# A nanobody against a Serratia integrase

The surface we looked at was a patch of helices and adjoining loops, mixing leucines and alanines with acidic and basic side chains. It belonged to a tyrosine-type recombinase/integrase from Serratia, possibly a single domain of it. Every structure and outcome here was computed, so binding was predicted and never measured.

The target: MSTATILKVCEFYISFVKISIKMLPHAWIYPIDKRRNPKKIIARFTFNSRAEVQRERLNLDDSLLIRAAANSQAVWVGLSMDLALVTGQRVSDISSLKWSDIHDGRVWVTQQKTNARLAIPVDLELVSAGLKLDAVLSRCKVACGECETVLASHLRSALSPSTISMGFTKARKDSGLSWSRPPSFHELRSLSARLYSKEKEGDFAQRLLGHKTAEMTAKYQDDRGNNWVNV

The starting nanobody: QVQLVESGGGLVQAGGSLRLSCAASGFTDSIRAAWWYRQAPGKEREWVAAINRANGKTWYADSVKGRFTISRDNAKNTVYLQMNSLKPEDTAVYYCNVHPGSGSDDTNSYWGQGTQVTVSA

Computed backbone of the complex, before any changes:
Amino acid sequence: MSTATILKVCEFYISFVKISIKMLPHAWIYPIDKRRNPKKIIARFTFNSRAEVQRERLNLDDSLLIRAAANSQAVWVGLSMDLALVTGQRVSDISSLKWSDIHDGRVWVTQQKTNARLAIPVDLELVSAGLKLDAVLSRCKVACGECETVLASHLRSALSPSTISMGFTKARKDSGLSWSRPPSFHELRSLSARLYSKEKEGDFAQRLLGHKTAEMTAKYQDDRGNNWVNV
Amino acid sequence: QVQLVESGGGLVQAGGSLRLSCAASGFTDSIRAAWWYRQAPGKEREWVAAINRANGKTWYADSVKGRFTISRDNAKNTVYLQMNSLKPEDTAVYYCNVHPGSGSDDTNSYWGQGTQVTVSA
Repeated sequence: MSTATILKVCEFYISFVKISIKMLPHAWIYPIDKRRNPKKIIARFTFNSRAEVQRERLNLDDSLLIRAAANSQAVWVGLSMDLALVTGQRVSDISSLKWSDIHDGRVWVTQQKTNARLAIPVDLELVSAGLKLDAVLSRCKVACGECETVLASHLRSALSPSTISMGFTKARKDSGLSWSRPPSFHELRSLSARLYSKEKEGDFAQRLLGHKTAEMTAKYQDDRGNNWVNV
Repeated sequence: QVQLVESGGGLVQAGGSLRLSCAASGFTDSIRAAWWYRQAPGKEREWVAAINRANGKTWYADSVKGRFTISRDNAKNTVYLQMNSLKPEDTAVYYCNVHPGSGSDDTNSYWGQGTQVTVSA
């Protein structure tokens, strides 16, 4: 077989694969635009037909199995799950949490998404999950050594929200559990709220998540400025 | 009504072995997962080992890897912790924690009363 024949077969295969990879159903007749993401177009089409499909919620026993599977990875994977579950905070707020935000027996959080200001006591315990916030923070201190952020890589740098989410996804896959629409890292926040609603009275879970209550709305109308929610 | 009974604790010399048992009763479904925790006096409860009952996959805390083995007996609905090469720092009350695989309340967990393990120098 000649070199020219081999190159033609390779060029044909590459061209065929490129056409298949683009996957633009109505665009098989359109010019190729390299900036258009064919996965995004397919996802939009699929999303319209699956608009009612929701991610499965994460239950307690599955979260603990995923947490155990995280022990085979870098230590921050499991710590990020512990911190998310015990504090109920979003991945973006957990990833940016600094040691300087922890003082006077509290973790001081200004939520990036909502600007809600929370003062979370370090002695907070989530009994169902066997977690205490001060113990989780102590484990983060041991793992990090000298870092500005509570969660850090082995290179002593802050972890991005996407890095934390990918670590969770790997631990979820390593657990051997399966779902039709697998839970994301965000489902730890929903689970945290459900666990605390069972363990604590009143509006504790709402306050921990930074959601306004009727009592807080009335007080906020009277106050000016920088009130912190004691959780 | 779900109940857990831990047993097999006791006094043992350093370097010795113990086998803990966690017998579960009152479950209508299979146990999906089980854990062992321990709490030493004046310390926080710490995780020791976990097993996924469905596929038998196991995980261990770094402090016990290579010395402890978690296992199960599906016929007896019992989970075990084989503890070898015991050290004085393993002295604690050991707790079994079990979760049903499915059910009406996805936040339920069940704890036993614990079994004392004392390792003398």

Residues were numbered sequentially along each chain, without an antibody numbering scheme.

## CDR1 and its CDR2 neighbours

The first round put glycine in place of the binder's Ala33, in CDR1. The starting design had no dependable pose, and so no contacts to assign. The mutation was predicted to strengthen binding greatly, and this design became the current lead. The Gly33 backbone hydrogen-bonded to the target's Asp61, an approach that glycine's flexibility or lack of a side chain may have allowed.

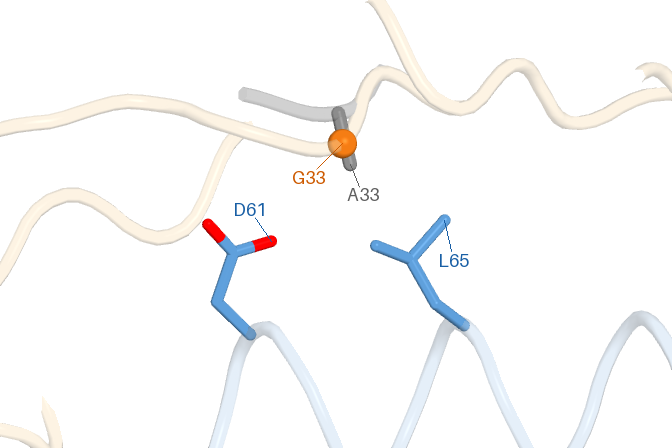
Glycine in place of Ala33 near the target's Asp61 and Leu65, with old side chains gray, new ones orange and target residues blue. These views use one predicted model apiece and draw its polar contacts as dashes; the description keeps to bonds found in a majority of the models.

Next came phenylalanine in place of Gly33 and, in CDR2, leucine for Asn52, lysine for Arg53 and serine for Ala54. Besides Gly33's bond, only Asn52 had held a steady contact, against the target's Leu65. Predicted binding was sharply reduced. No reliable pose emerged, and no one mutation could be blamed.

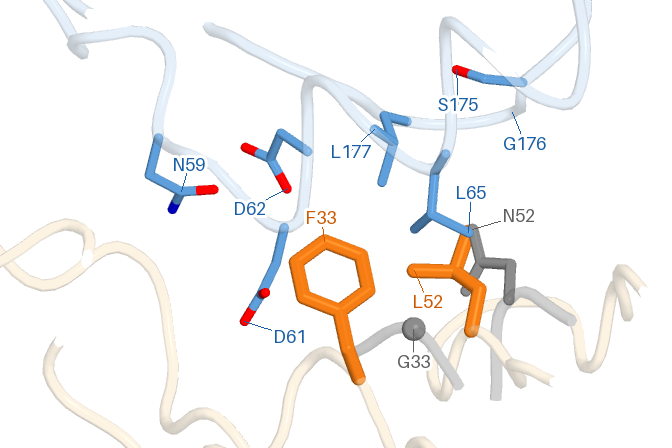
Phenylalanine for Gly33 and leucine for Asn52, near the target's Asp61, Leu65 and Ser175.

We then saw leucine in place of the binder's Arg32. That arginine had formed a salt bridge with the target's Asp62, bonded through its backbone to Asp61, and rested against Leu65 and Leu177. The variant ranked far worse and could not be placed with confidence. Leucine offered hydrophobic bulk but no charge, suggesting that the salt bridge mattered.

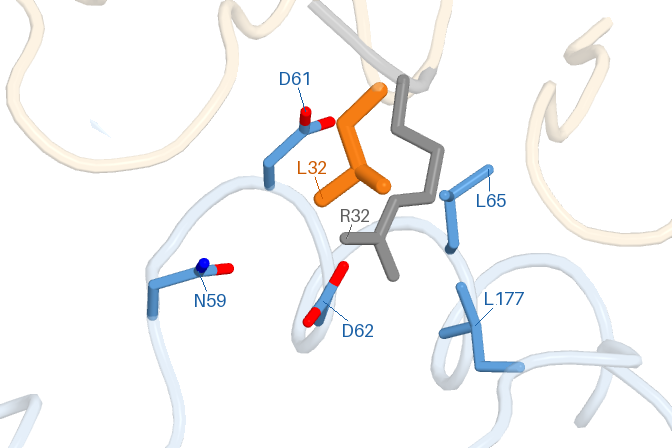
Leucine for Arg32, overlaid on the earlier pose near the target's Asp62, Leu65 and Leu177.

Glycine in place of Arg32 removed the side chain behind that salt bridge and packing altogether. This too was predicted to weaken binding greatly, leaving the pose uncertain. Evidently the backbone alone was not enough.

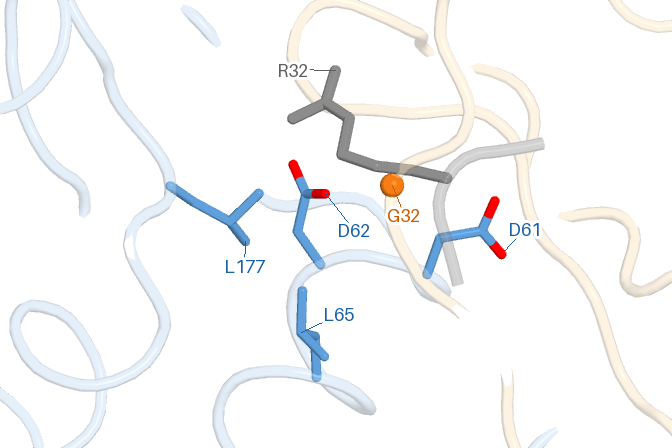
Glycine for Arg32, near the target's Asp61, Asp62, Leu65 and Leu177.

Another round put leucine in place of Gly33, the backbone partner of the target's Asp61. It ranked worse than the current lead. Leucine lay against Asp61 and Leu65, and the pose shifted. The binder's Trp47 gained contact with the target's Ala68, and Trp59 with Leu65 and the Ser175 backbone. But Arg32 lost its bond to Asp61 and its grip on both leucines, so making room probably cost more than it returned.

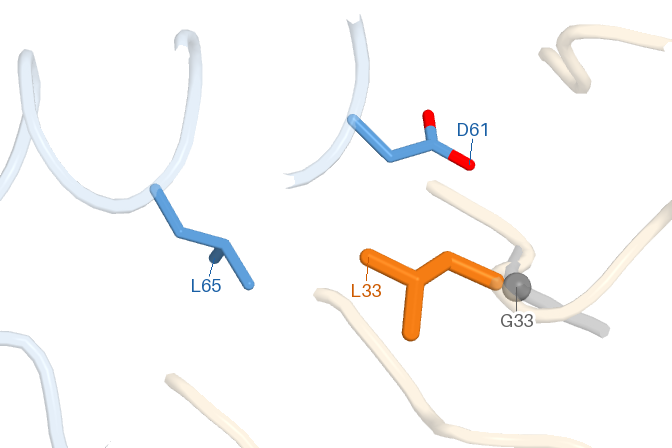
Leucine for Gly33 near the target's Asp61 and Leu65, with the old binder overlaid on the new pose.

## CDR3 and other loop positions

In CDR3, tyrosine was tried in place of Asp106. The aspartate had formed salt bridges with the target's Arg57 and Arg194, touched Asn59, and bonded backbone to backbone with Leu60. Predicted binding fell steeply, with no trustworthy pose. A bulky, neutral ring was presumably a poor substitute for a carboxylate between arginines.

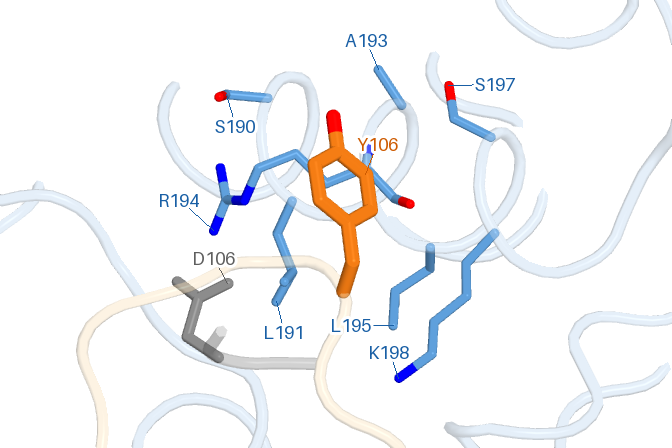
Tyrosine for Asp106, overlaid on the earlier pose near the target's Arg194, Leu195 and Lys198.

The following round combined arginine in place of Ser30, phenylalanine for Trp59, methionine for Ser104 and arginine for Thr107. The serines had only grazed the target, at Asp61 and Arg57 respectively. Trp59 had covered the target's Ala68, Ala69 and Ser175, while Thr107 had leaned on Arg194 and Leu195 and hydrogen-bonded to Lys198. The combination ranked far worse, and its placement was unresolved. Charge repulsion at 107 or a smaller ring at 59 could have contributed, though neither was tested alone.

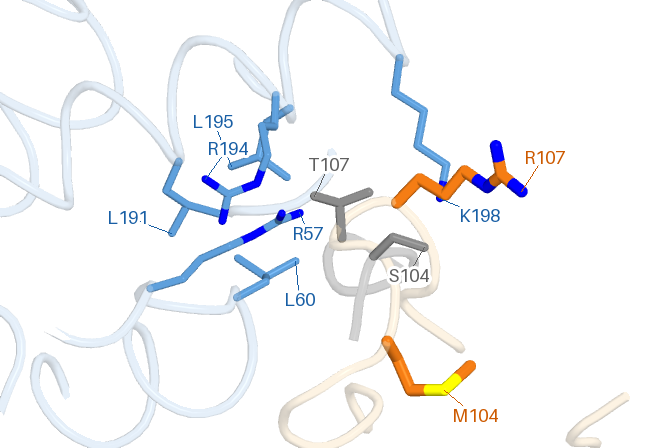
Arginine for Thr107 and methionine for Ser104, overlaid on the earlier pose near the target's Arg57, Arg194 and Lys198.

Then came valine in place of Gly101, a CDR3 residue with no steady target contact. Predicted binding improved, making this the current lead. Valine settled against the target's Asn59, the binder's Ser104 backbone bonded to Arg57, and Asp105 gained a salt bridge with Lys198. The branched side chain may have steadied the loop, helping its neighbours engage.

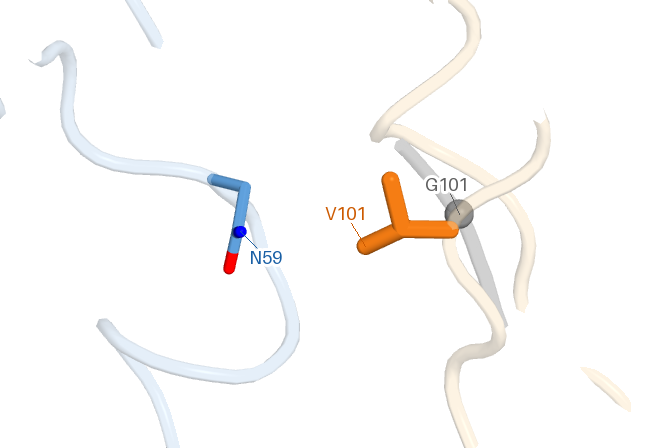
Valine for Gly101 beside the target's Asn59, with the old binder overlaid on the new pose.

## Across the three loops

Back in CDR1, serine went in place of Gly33, still bonded to the target's Asp61. The result ranked far worse, without a credible pose. Since the larger leucine had done less harm, size alone could not explain this; the site seemed to prefer glycine itself.

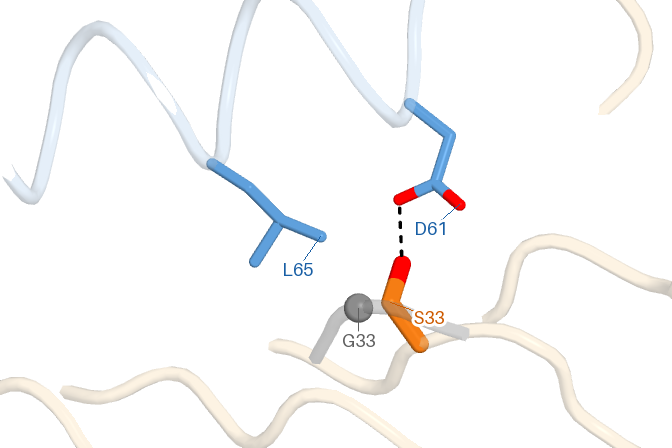
Serine for Gly33, near the target's Asp61 and Leu65.

Arginine in place of Gly33 then arrived with valine for Ala54, valine for Thr107 and proline for Asn108. Gly33 had bonded to the target's Asp61, Ala54 had no steady partner, and Thr107 and Asn108 had both bonded to Lys198, with Thr107 also touching Arg194 and Leu195. Predicted binding was greatly reduced, and no pose was dependable. Losing the glycine or the polar partners of Lys198 might each have been responsible.

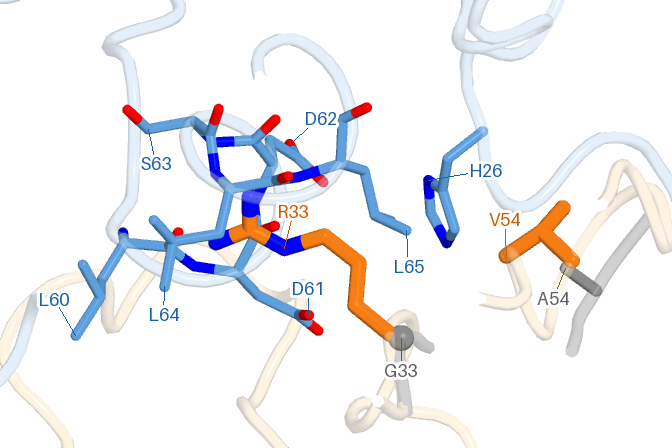
Arginine for Gly33 and valine for Ala54, overlaid on the earlier pose near the target's Asp61, Asp62 and Leu65.

Another set put methionine in place of Thr28, serine for Ala34, alanine for Ser102 and glycine for Ser104. Only Ser104 had a steady contact, its backbone bond to the target's Arg57. This design ranked better and became the current lead. Gly104 merely brushed Arg57, and the other new residues stayed clear of the target. The binder's Asn52 gained a bond to the target's Ser175 backbone, while Arg32 lost contact with Leu65. These contacts did not clearly explain the gain, and no single mutation could take credit.

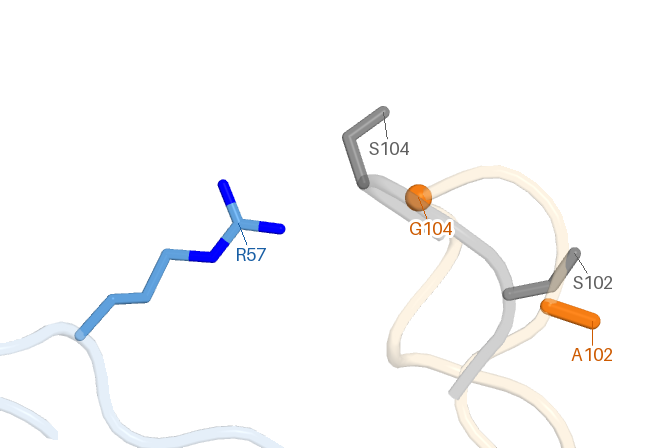
Glycine for Ser104 and alanine for Ser102, near the target's Arg57.

## CDR3 against the charged and leucine-rich surfaces

Asparagine in place of Asp105 changed the binder's salt-bridge partner for the target's Lys198. It was predicted to weaken binding. Asn105 bonded to Arg57 instead, and the binder's Thr107 and Asn108 both lost their bonds to Lys198. The negative charge had probably held that lysine within their reach.

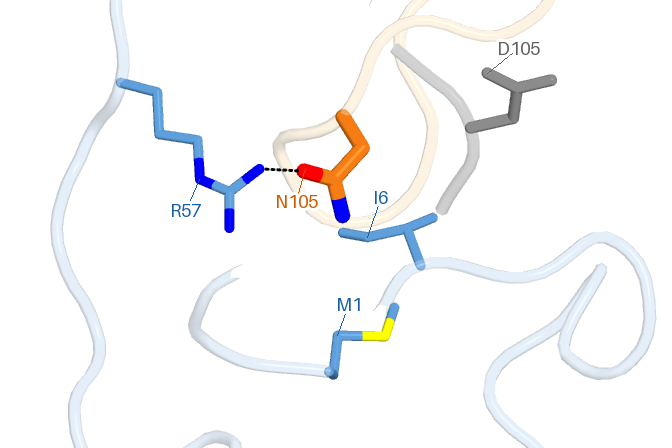
Asparagine for Asp105 near the target's Arg57, with the old binder overlaid on the new pose.

A further round brought histidine in place of the binder's Lys57, phenylalanine for His99, tyrosine for Asp106 and isoleucine for Thr107. Lys57 had bonded to the target's Asp174 backbone and touched Gly176, and His99 had nestled against Leu60, Asp61 and Leu64. Asp106 had bridged Arg57 and Arg194, with Thr107 engaging Arg194, Leu195 and Lys198. The design ranked far worse and found no convincing pose. Tyrosine at 106 had been very costly by itself, so we learned little about the others.

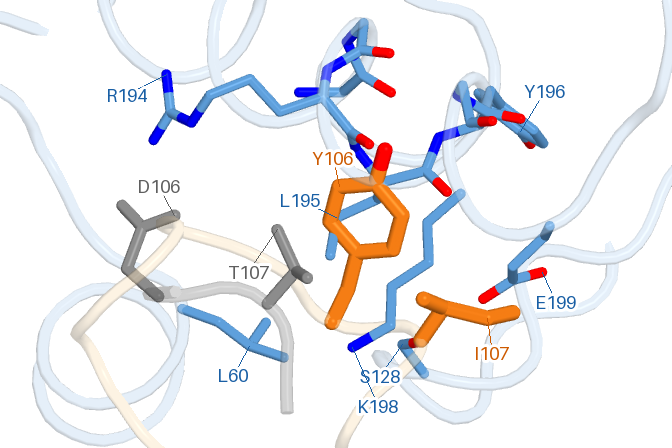
Tyrosine for Asp106 and isoleucine for Thr107, overlaid on the earlier pose near the target's Arg194, Leu195 and Lys198.

Lysine was also tried in place of His99, which lay against the target's Leu60, Asp61 and Leu64. Predicted binding dropped sharply, although lysine touched the same residues. The binder's Trp35 gained a bond to Asp61 and Glu44 a salt bridge with Lys132, while Trp47 moved from Asn71 to Ala68. Arg32 lost Leu177, and Asn52 lost Leu65. Burying a charge beside leucines may have been unfavorable, but the contacts alone did not account for so large a drop.

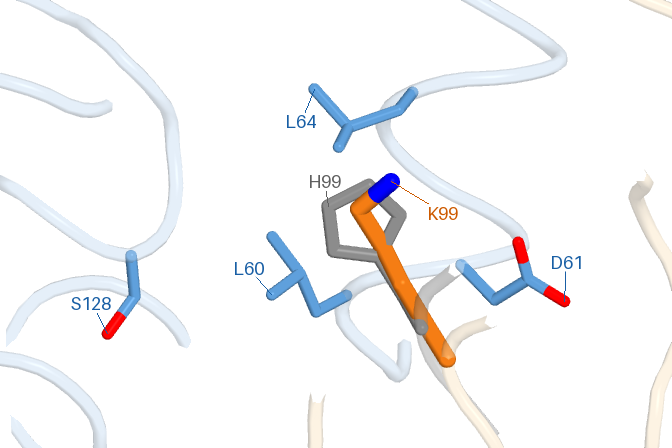
Lysine for His99, near the target's Leu60, Asp61 and Leu64.

## The whole interface

The best design carried Met28, Gly33, Ser34, Val101, Ala102 and Gly104. It ranked far better than the start, with a confidently predicted interface.

Its sequence: QVQLVESGGGLVQAGGSLRLSCAASGFMDSIRGSWWYRQAPGKEREWVAAINRANGKTWYADSVKGRFTISRDNAKNTVYLQMNSLKPEDTAVYYCNVHPVAGGDDTNSYWGQGTQVTVSA

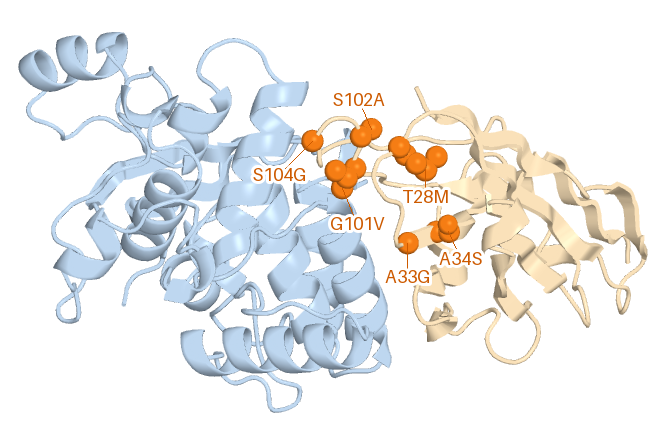
The final complex, with the target pale blue, the binder pale orange, and side chains differing from the start as orange spheres.

So what did the predictions favor? At the target's Asp61 and Asp62, they favored binder glycine at 33 for backbone bonding and arginine at 32 for charge pairing. Facing Arg57, Arg194 and Lys198, they favored aspartates at 105 and 106, with polar Thr107 and Asn108 alongside. Histidine at 99 suited the Leu60 and Leu64 surface, and valine beat glycine at 101, though its Asn59 contact did not persist.

The binder's tryptophans at 35, 47 and 59 covered the target's helix from Leu64 to Asn71, while Asn52, Asn55 and Lys57 bonded to the backbone from Asp174 to Gly176; none of these was changed alone. The predictions argued against adding a side chain at 33, removing the charges at 32, 105 or 106, and placing lysine at 99.